Nanobody design against an LprI-like protein

The target is the lysozyme inhibitor LprI-like N-terminal domain-containing protein from Sphingomonadales.

Target sequence: MILLTLLLVGLQAPDCTNPITQSDMTRCEVVRFEAADRDMNRQWKLTLAAERTADRSPSGDGRPGYADQLLKAQRAWLAYRDEHCRSDGYRMRGGSAEPMLIAGCRAELTGQRTKQLAALAEDH

Starting nanobody, numbered sequentially rather than by an antibody scheme: EVQLVESGGGLVQPGRSLTLSCAASGFTSSIPWMGWYRQAPGKQRELVAAIVIGSPDYADSVKGRFTISRDNAKNSIYLQMNSLRPEDTALYYCAAYDFSLRKFYWGQGTQVTVSS

This is the structural model for those sequences.
Amino acid sequence: MILLTLLLVGLQAPDCTNPITQSDMTRCEVVRFEAADRDMNRQWKLTLAAERTADRSPSGDGRPGYADQLLKAQRAWLAYRDEHCRSDGYRMRGGSAEPMLIAGCRAELTGQRTKQLAALAEDH
Amino acid sequence: EVQLVESGGGLVQPGRSLTLSCAASGFTSSIPWMGWYRQAPGKQRELVAAIVIGSPDYADSVKGRFTISRDNAKNSIYLQMNSLRPEDTALYYCAAYDFSLRKFYWGQGTQVTVSS
């Protein structure tokens, strides 16, 4: 299967303590982003559930509920993350390290967002 | 204290050659990524060449004319610039990237001027 052949190339675990090649450095940042994204998605479920619970006591002011407003914020933040990190990658524009910078930026911003989401859940 | 010190810039005629050098000091571990950037007046800083172990990377505008090399024992890189053009006139910066800190270090730059 052609798909499995391509996936096998990507299955090697790089040594992210001290990567030696540009390919390893880039893959380490991609792995770090993927881990941060999984952590954020776990926290997102918790925070969204807390906001839905808060919505069971409606304010009556006609504005969006807690969960709806949080979803709008998350969509805006995702768009911001991706465009900002493309801009950050331009520090190495056109070089083989540009994807490494983009992935590292995405990992960092995603970790920060998880902390923000956790703080919202705690405020309830 | 981390320092990057560039040398070898100067005024040269079109078609001639220059070699730039950059010595890195003060790093507590090996730095796998080093490179050269340049900034011409009124332009953004751009990557010229980078080297990690075994795999140089070049901007399209300098391929075939410039060669980056590394002396791992001295933590130094070199840029051999052949067939220089007026468009290569810029302040050339050495850079290093510490992956564990996710931090760039920059030299103060060395001027290359290509003029008749």
């Amino acid at each position: 299967m052609i798909l499995l052949t391509l996936l096998l190339v990507g299955l090697q675990a790089p040594d992210c303590t001290n990567p030696i090649t540009q390919s390893d450095m880039t893959r380490c940042e991609v792995v770090r982003f993927e881990a941060a994204d999984r952590d954020m998605n776990r926290q997102w479920k918790l925070t969204l559930a807390a906001e839905r619970t808060a919505d069971r006591s409606p304010s009556g002011d006609g504005r969006p509920g807690y969960a709806d407003q949080l979803l709008k914020a998350q969509r805006a933040w995702l768009a911001y993350r991706d465009e900002h990190c493309r801009s950050d990658g331009y520090r190495m524009r056109g070089g083989s390290a540009e994807p490494m910078l983009i992935a590292g930026c995405r990992a960092e911003l995603t970790g920060q967002r998880t902390k923000q989401l956790a703080a919202l859940a705690e405020d309830h | 204290e981390v320092q990057l010190v560039e040398s070898g810039g100067g005024l040269v005629q079109p078609g001639r050659s220059l070699t730039l050098s950059c010595a890195a000091s003060g790093f507590t571990s090996s730095i796998p990524w080093m490179g050269w950037y340049r900034q011409a007046p009124g332009k953004q800083r751009e990557l010229v060449a980078a080297i990690v172990i075994g795999s140089p990377d070049y901007a399209d505008s300098v391929k075939g004319r410039f060669t980056i090399s590394r002396d791992n024992a001295k933590n130094s890189i070199y840029l051999q610039m052949n067939s220089l053009r007026p468009e290569d006139t810029a302040l050339y910066y050495c850079a290093a990237y510490d992956f564990s800190l996710r931090k760039f270090y920059w030299g103060q730059g060395t001027q290359v001027t290509v003029s008749s």

All structures and rankings here are predictions, and none has been checked by experiment.

The first candidate carries Ser55Gly, at a CDR2 serine that makes no steady contact with the target. It ranks lower than the starting sequence, which remains the working design. The complex can no longer be modelled with confidence. No lost contact explains this, though glycine may make the loop too flexible.

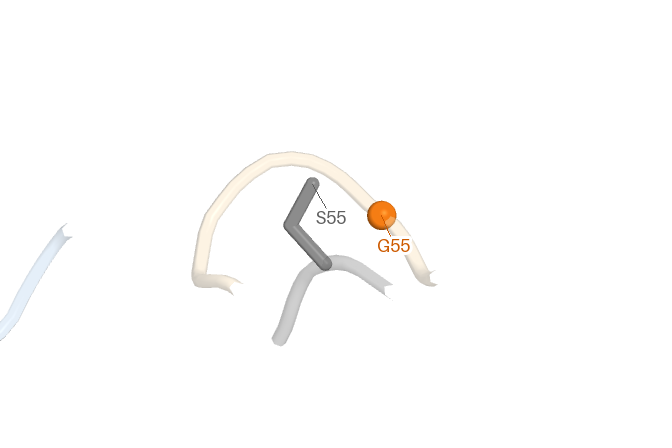
Ser55Gly, with the old side chain gray and the new orange; target residues, blue in close-ups, are too distant to appear here. Here and below, any dashes link polar atoms that lie close in one sampled model; the text counts only contacts that most of the models share.

Val52Thr changes a CDR2 valine that rests against target Thr21. The ranking hardly moves, and valine stays. The threonine meets target Gln22 instead, while binder Asp57 gains target Gly95 and binder Trp33 loses target Met25. These small exchanges may cancel out.

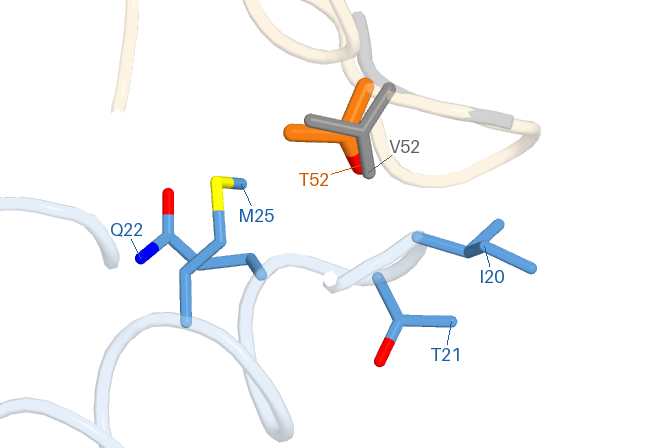
Val52Thr beside target Ile20, Thr21, Gln22 and Met25.

Phe104Tyr adds a hydroxyl to a CDR3 ring that lies against target Met92. This candidate ranks lower and is dropped. It has no reliable binding geometry, perhaps because the longer, more polar side chain fits poorly beside the methionine.

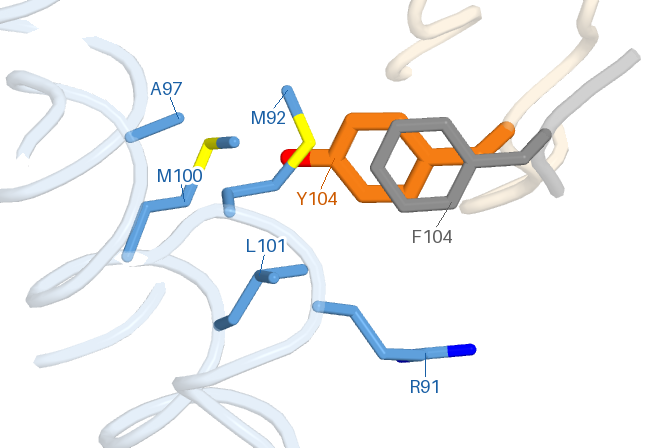
Phe104Tyr with target Arg91, Met92, Ala97, Met100 and Leu101.

Pro32Val + Val52Ile + Asp57Glu alters CDR1 and CDR2 together. Of the old residues, only Val52 has a steady partner, target Thr21. The result is about level with the working design and is not adopted. Val32 grazes target Pro19 and Met25, Ile52 spans target Thr21, Gln22 and Met25, and Glu57 forms hydrogen bonds with target Ser96, including its backbone. The contacts do not explain why these additions bring no gain.

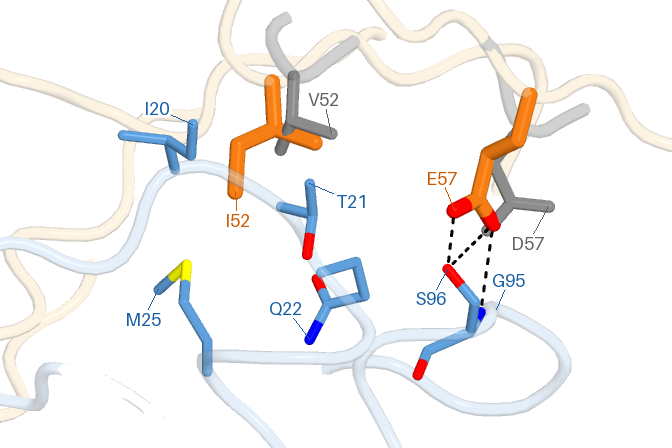
Val52Ile + Asp57Glu with target Thr21, Gln22, Met25, Gly95 and Ser96.

Ile53Gly removes a CDR2 side chain that leans on target Ile20. It ranks about the same, so isoleucine is retained. Gly53 makes a backbone-to-backbone hydrogen bond with that same residue, and binder Pro32, Val52 and Tyr97 pick up target Met25, Gln22 and Leu101, respectively. These gains plausibly offset the missing side chain.

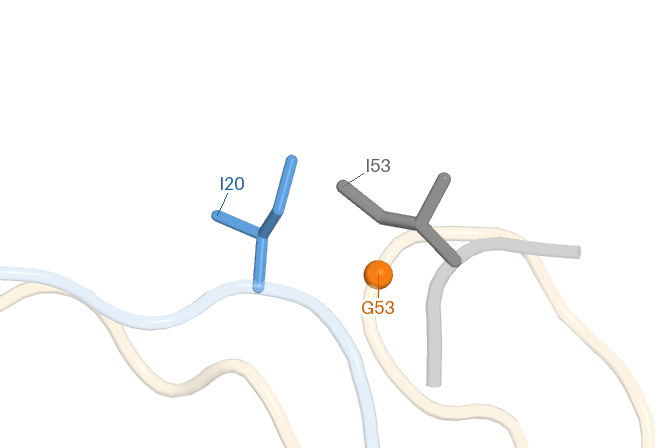
Ile53Gly next to target Ile20.

Asp57Thr replaces a CDR2 aspartate that has no consistent target partner. The candidate ranks far lower and is discarded. Its placement on the target is uncertain. A short, branched, neutral residue may suit the nearby target loop at Gly95 and Ser96 poorly, although no lost contact accounts for the drop.

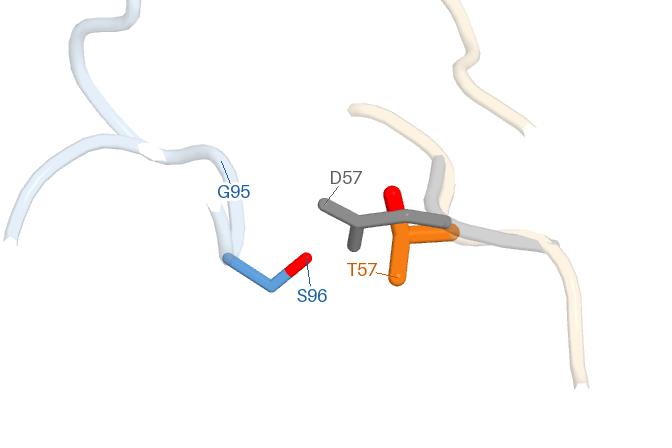
Asp57Thr laid onto the working design's pose, near target Gly95 and Ser96.

In Ile53Val + Arg102His + Phe104Gln, the outgoing isoleucine touches target Ile20 and the phenylalanine target Met92. The CDR3 arginine forms a salt bridge with target Glu29, close to the like charge of target Arg32. The combination falls far below the working design and is set aside. No dependable complex emerges. Losing the salt bridge or the nonpolar contact at 104 could each matter, but their effects cannot be separated.

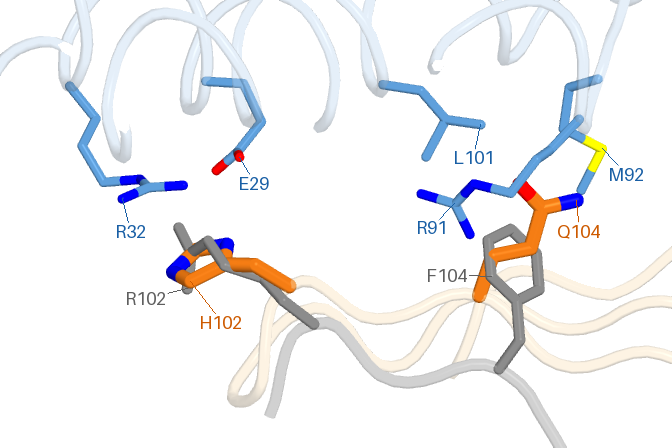
Arg102His + Phe104Gln with target Glu29, Arg32, Arg91, Met92 and Leu101.

Pro32Ala swaps out the CDR1 proline, which has no lasting target contact. The rank is essentially unchanged, and proline stays. Ala32 takes over target Met25 from binder Trp33, and binder Tyr97 gains target Leu101, suggesting that packing is mostly redistributed.

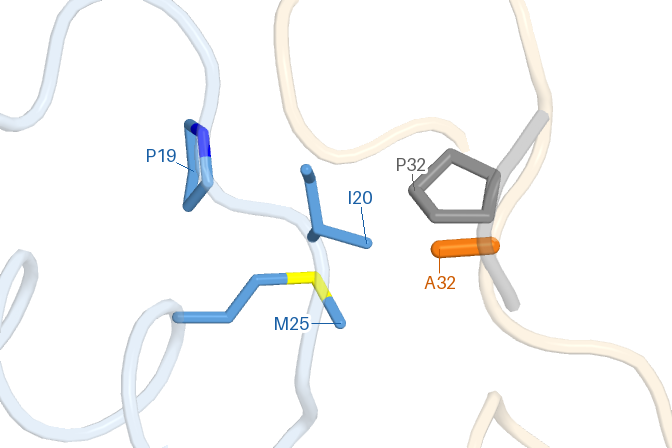
Pro32Ala beside target Pro19, Ile20 and Met25.

Val52Ile + Asp57Glu + Phe104Leu replaces the valine on target Thr21, the unpartnered aspartate and the ring on target Met92. It ranks higher and becomes the working design. Ile52 contacts target Gln22 and Met25, and Leu104 sits against target Arg91 and Met92. Glu57 lies along target Gly95 and Ser96, again hydrogen bonding to the serine and its backbone. Elsewhere, binder framework residue Tyr37 hydrogen bonds to the backbone of target Met92, binder Tyr97 adds target Met92 and Leu101, and binder Trp33 leaves target Met25. Leucine may let its neighbours settle closer, since both CDR2 mutations appeared earlier without benefit. That candidate also carried Pro32Val, however, so leucine cannot take sole credit.

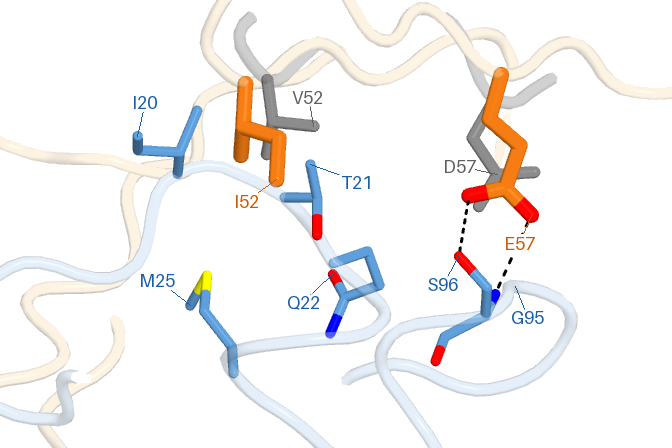
Val52Ile + Asp57Glu among target Ile20, Thr21, Gln22, Met25, Gly95 and Ser96.

Ile53Gly is tried in this new background, again removing the side chain on target Ile20. This time it ranks higher and is kept. The glycine only brushes that residue, but binder Pro32 now packs against it and binder Ser30 hydrogen bonds to target Asn18. Less bulk in CDR2 may let CDR1 approach, with a benefit that seems to depend on the surrounding sequence.

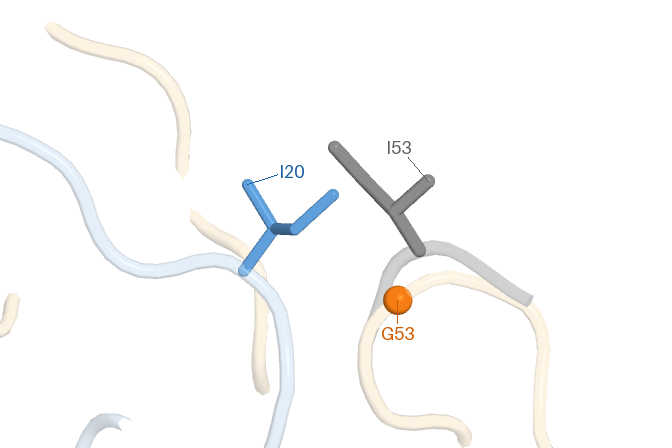
Ile53Gly and target Ile20.

Tyr97Phe takes the hydroxyl off a CDR3 ring that touches target Met92, Met100 and Leu101. It ranks far lower, so tyrosine remains. The nanobody has no convincing placement. Phenylalanine should preserve nonpolar packing, so the hydroxyl appears to have a role that the contacts do not reveal.

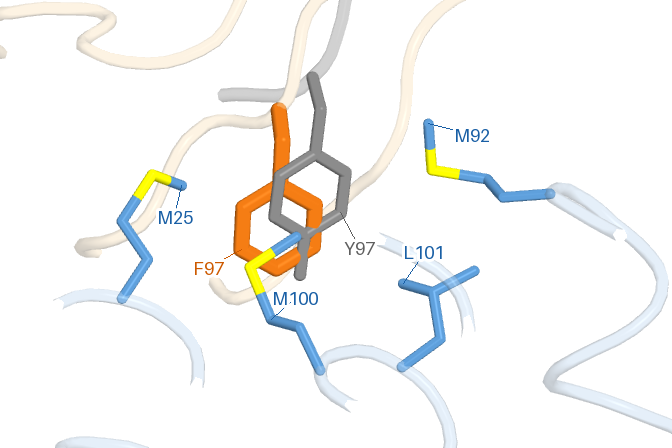
Tyr97Phe among target Met25, Met92, Met100 and Leu101.

Glu57Asp restores the starting residue where glutamate touches target Gly95 and hydrogen bonds to target Ser96. The ranking drops sharply, and glutamate is retained. Aspartate only skims the serine, while binder Arg102 gains packing against target Glu29. With charge unchanged, glutamate's extra methylene probably supplies the reach that the hydrogen bonds need.

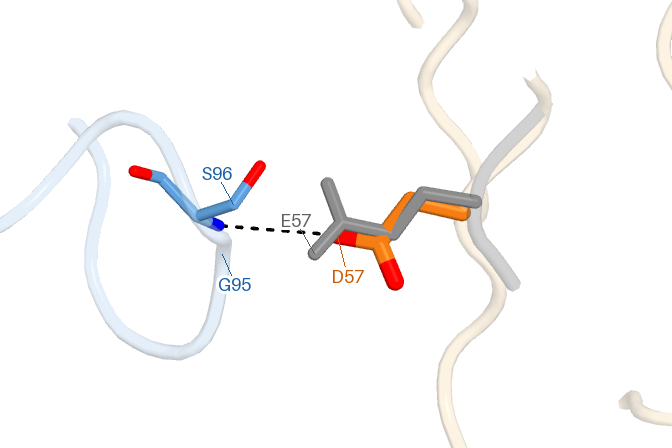
Glu57Asp facing target Gly95 and Ser96.

Phe99Leu replaces a CDR3 ring surrounded by target Pro19, Met25, Cys28, Glu29 and Met100. This candidate ranks much lower and goes no further. Its bound position is unresolved. Although leucine is hydrophobic, it probably lacks the breadth to cover this patch.

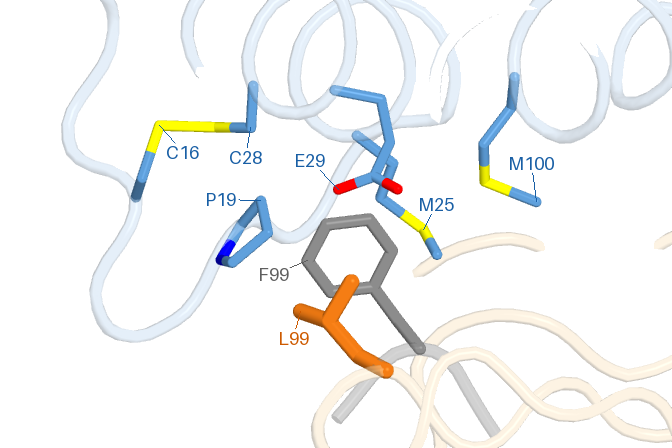
Phe99Leu with target Cys16, Pro19, Met25, Cys28, Glu29 and Met100.

Ile52Met + Tyr97Asn + Arg102Phe changes the isoleucine on target Gln22, the tyrosine on target Met92, Met100 and Leu101, and the arginine that pairs with target Glu29 and touches target Arg32. It ranks far below the working design, which stands. No trustworthy complex is predicted. Removing the tyrosine and the salt bridge is a likely cause, but neither change is isolated here.

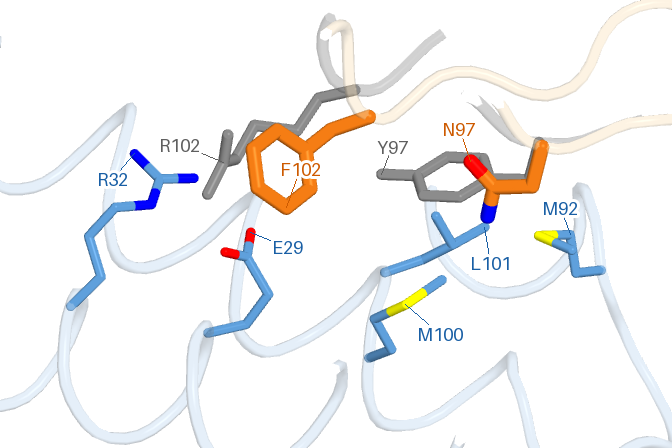
Tyr97Asn + Arg102Phe laid onto the working design's pose, with target Glu29, Arg32, Met92, Met100 and Leu101.

Pro32Val acts on a proline that by now contacts target Ile20 and Met25. The candidate ranks higher and takes over as the working design. Valine keeps both partners, while the hydrogen bond from binder Ser30 to target Asn18 disappears. The contacts offer no clear explanation, though valine may fit this nonpolar surface better or relax the loop's backbone.

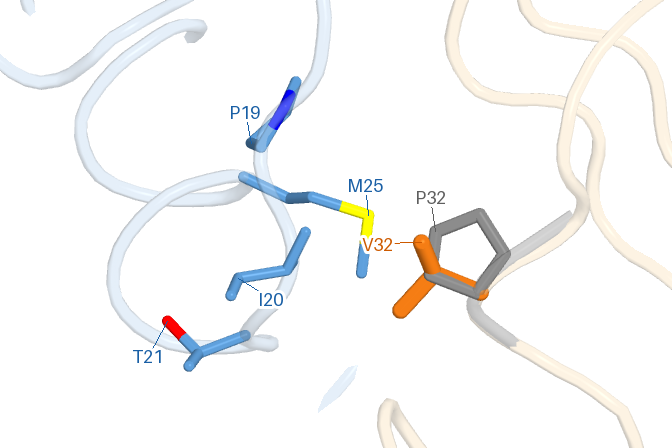
Pro32Val beside target Pro19, Ile20, Thr21 and Met25.

Val32Leu + Gly53Leu + Arg102Ser replaces the valine on target Ile20 and Met25, the glycine grazing target Ile20, and the arginine paired with target Glu29. It ranks far lower and is not kept. The prediction gives no confident arrangement. Two larger side chains may crowd target Ile20, and the missing salt bridge could also contribute.

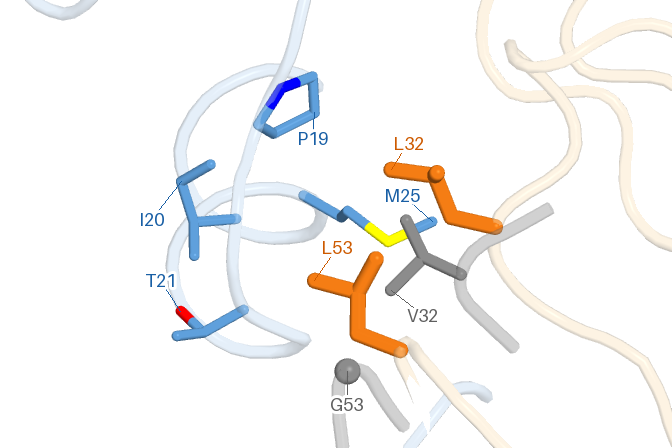
Val32Leu + Gly53Leu around target Pro19, Ile20, Thr21 and Met25.

Tyr97Phe + Phe99Ile + Leu104Gln falls entirely within CDR3. The tyrosine covers target Met92, Met100 and Leu101, the phenylalanine covers target Pro19, Met25, Glu29 and Met100, and the leucine meets target Arg91 and Met92. A much lower rank leaves the working design in place. The binding geometry is again unreliable. Tyr97Phe was damaging alone and may be sufficient, so little can be inferred about the other two mutations.

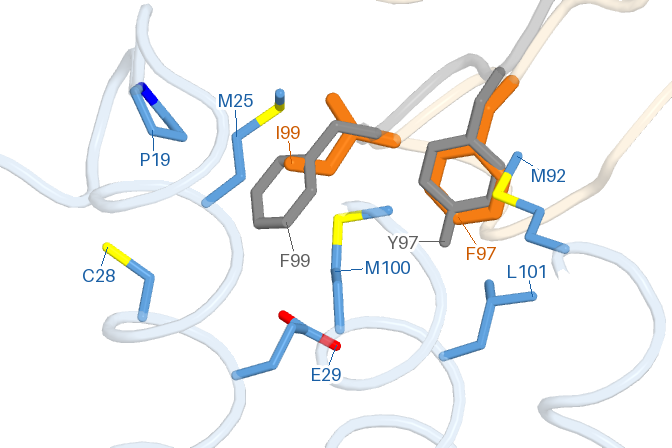
Tyr97Phe + Phe99Ile with target Pro19, Met25, Glu29, Met92, Met100 and Leu101.

The best design carries Pro32Val + Val52Ile + Ile53Gly + Asp57Glu + Phe104Leu. It ranks far higher than the starting nanobody, and its interface is predicted with confidence.

Final sequence: EVQLVESGGGLVQPGRSLTLSCAASGFTSSIVWMGWYRQAPGKQRELVAAIIGGSPEYADSVKGRFTISRDNAKNSIYLQMNSLRPEDTALYYCAAYDFSLRKLYWGQGTQVTVSS

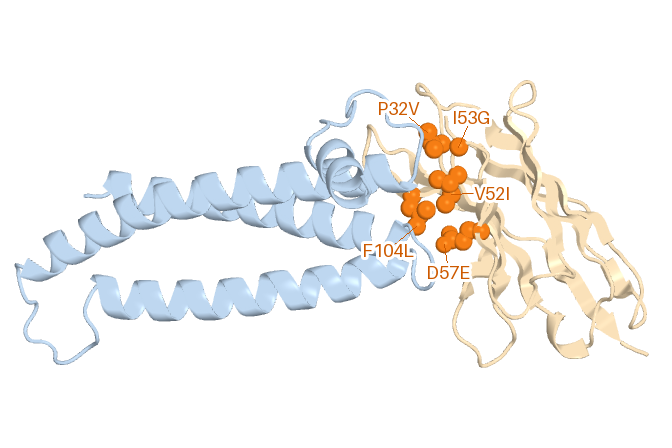
The whole final complex, with the target pale blue, the binder pale orange and side chains that differ from the start as orange spheres.

The predictions favor a binder that covers this target's methionine-rich surface with two CDR3 aromatics: Tyr97 on target Met92, Met100 and Leu101, and Phe99 on target Pro19, Met25, Glu29 and Met100. They also strongly favor glutamate at binder position 57, long enough to hydrogen bond with target Ser96. Avoid phenylalanine at 97, leucine at 99 and the shorter aspartate or threonine at 57, each of which ranks far lower as a single mutation.

Around that core, the predictions favor binder Val32 on target Ile20 and Met25, with glycine at 53 once Ile52, Glu57 and Leu104 are present. Binder Trp33, Tyr37 and Leu104 surround target Met92, and binder Ile52 meets target Gln22, although the separate value of these residues is untested. Binder Arg102 is worth keeping for its modelled salt bridge to target Glu29, with the caveat that it was only ever replaced alongside other mutations. Tyrosine at 104 and glycine at 55 both rank lower in the starting background and are best avoided.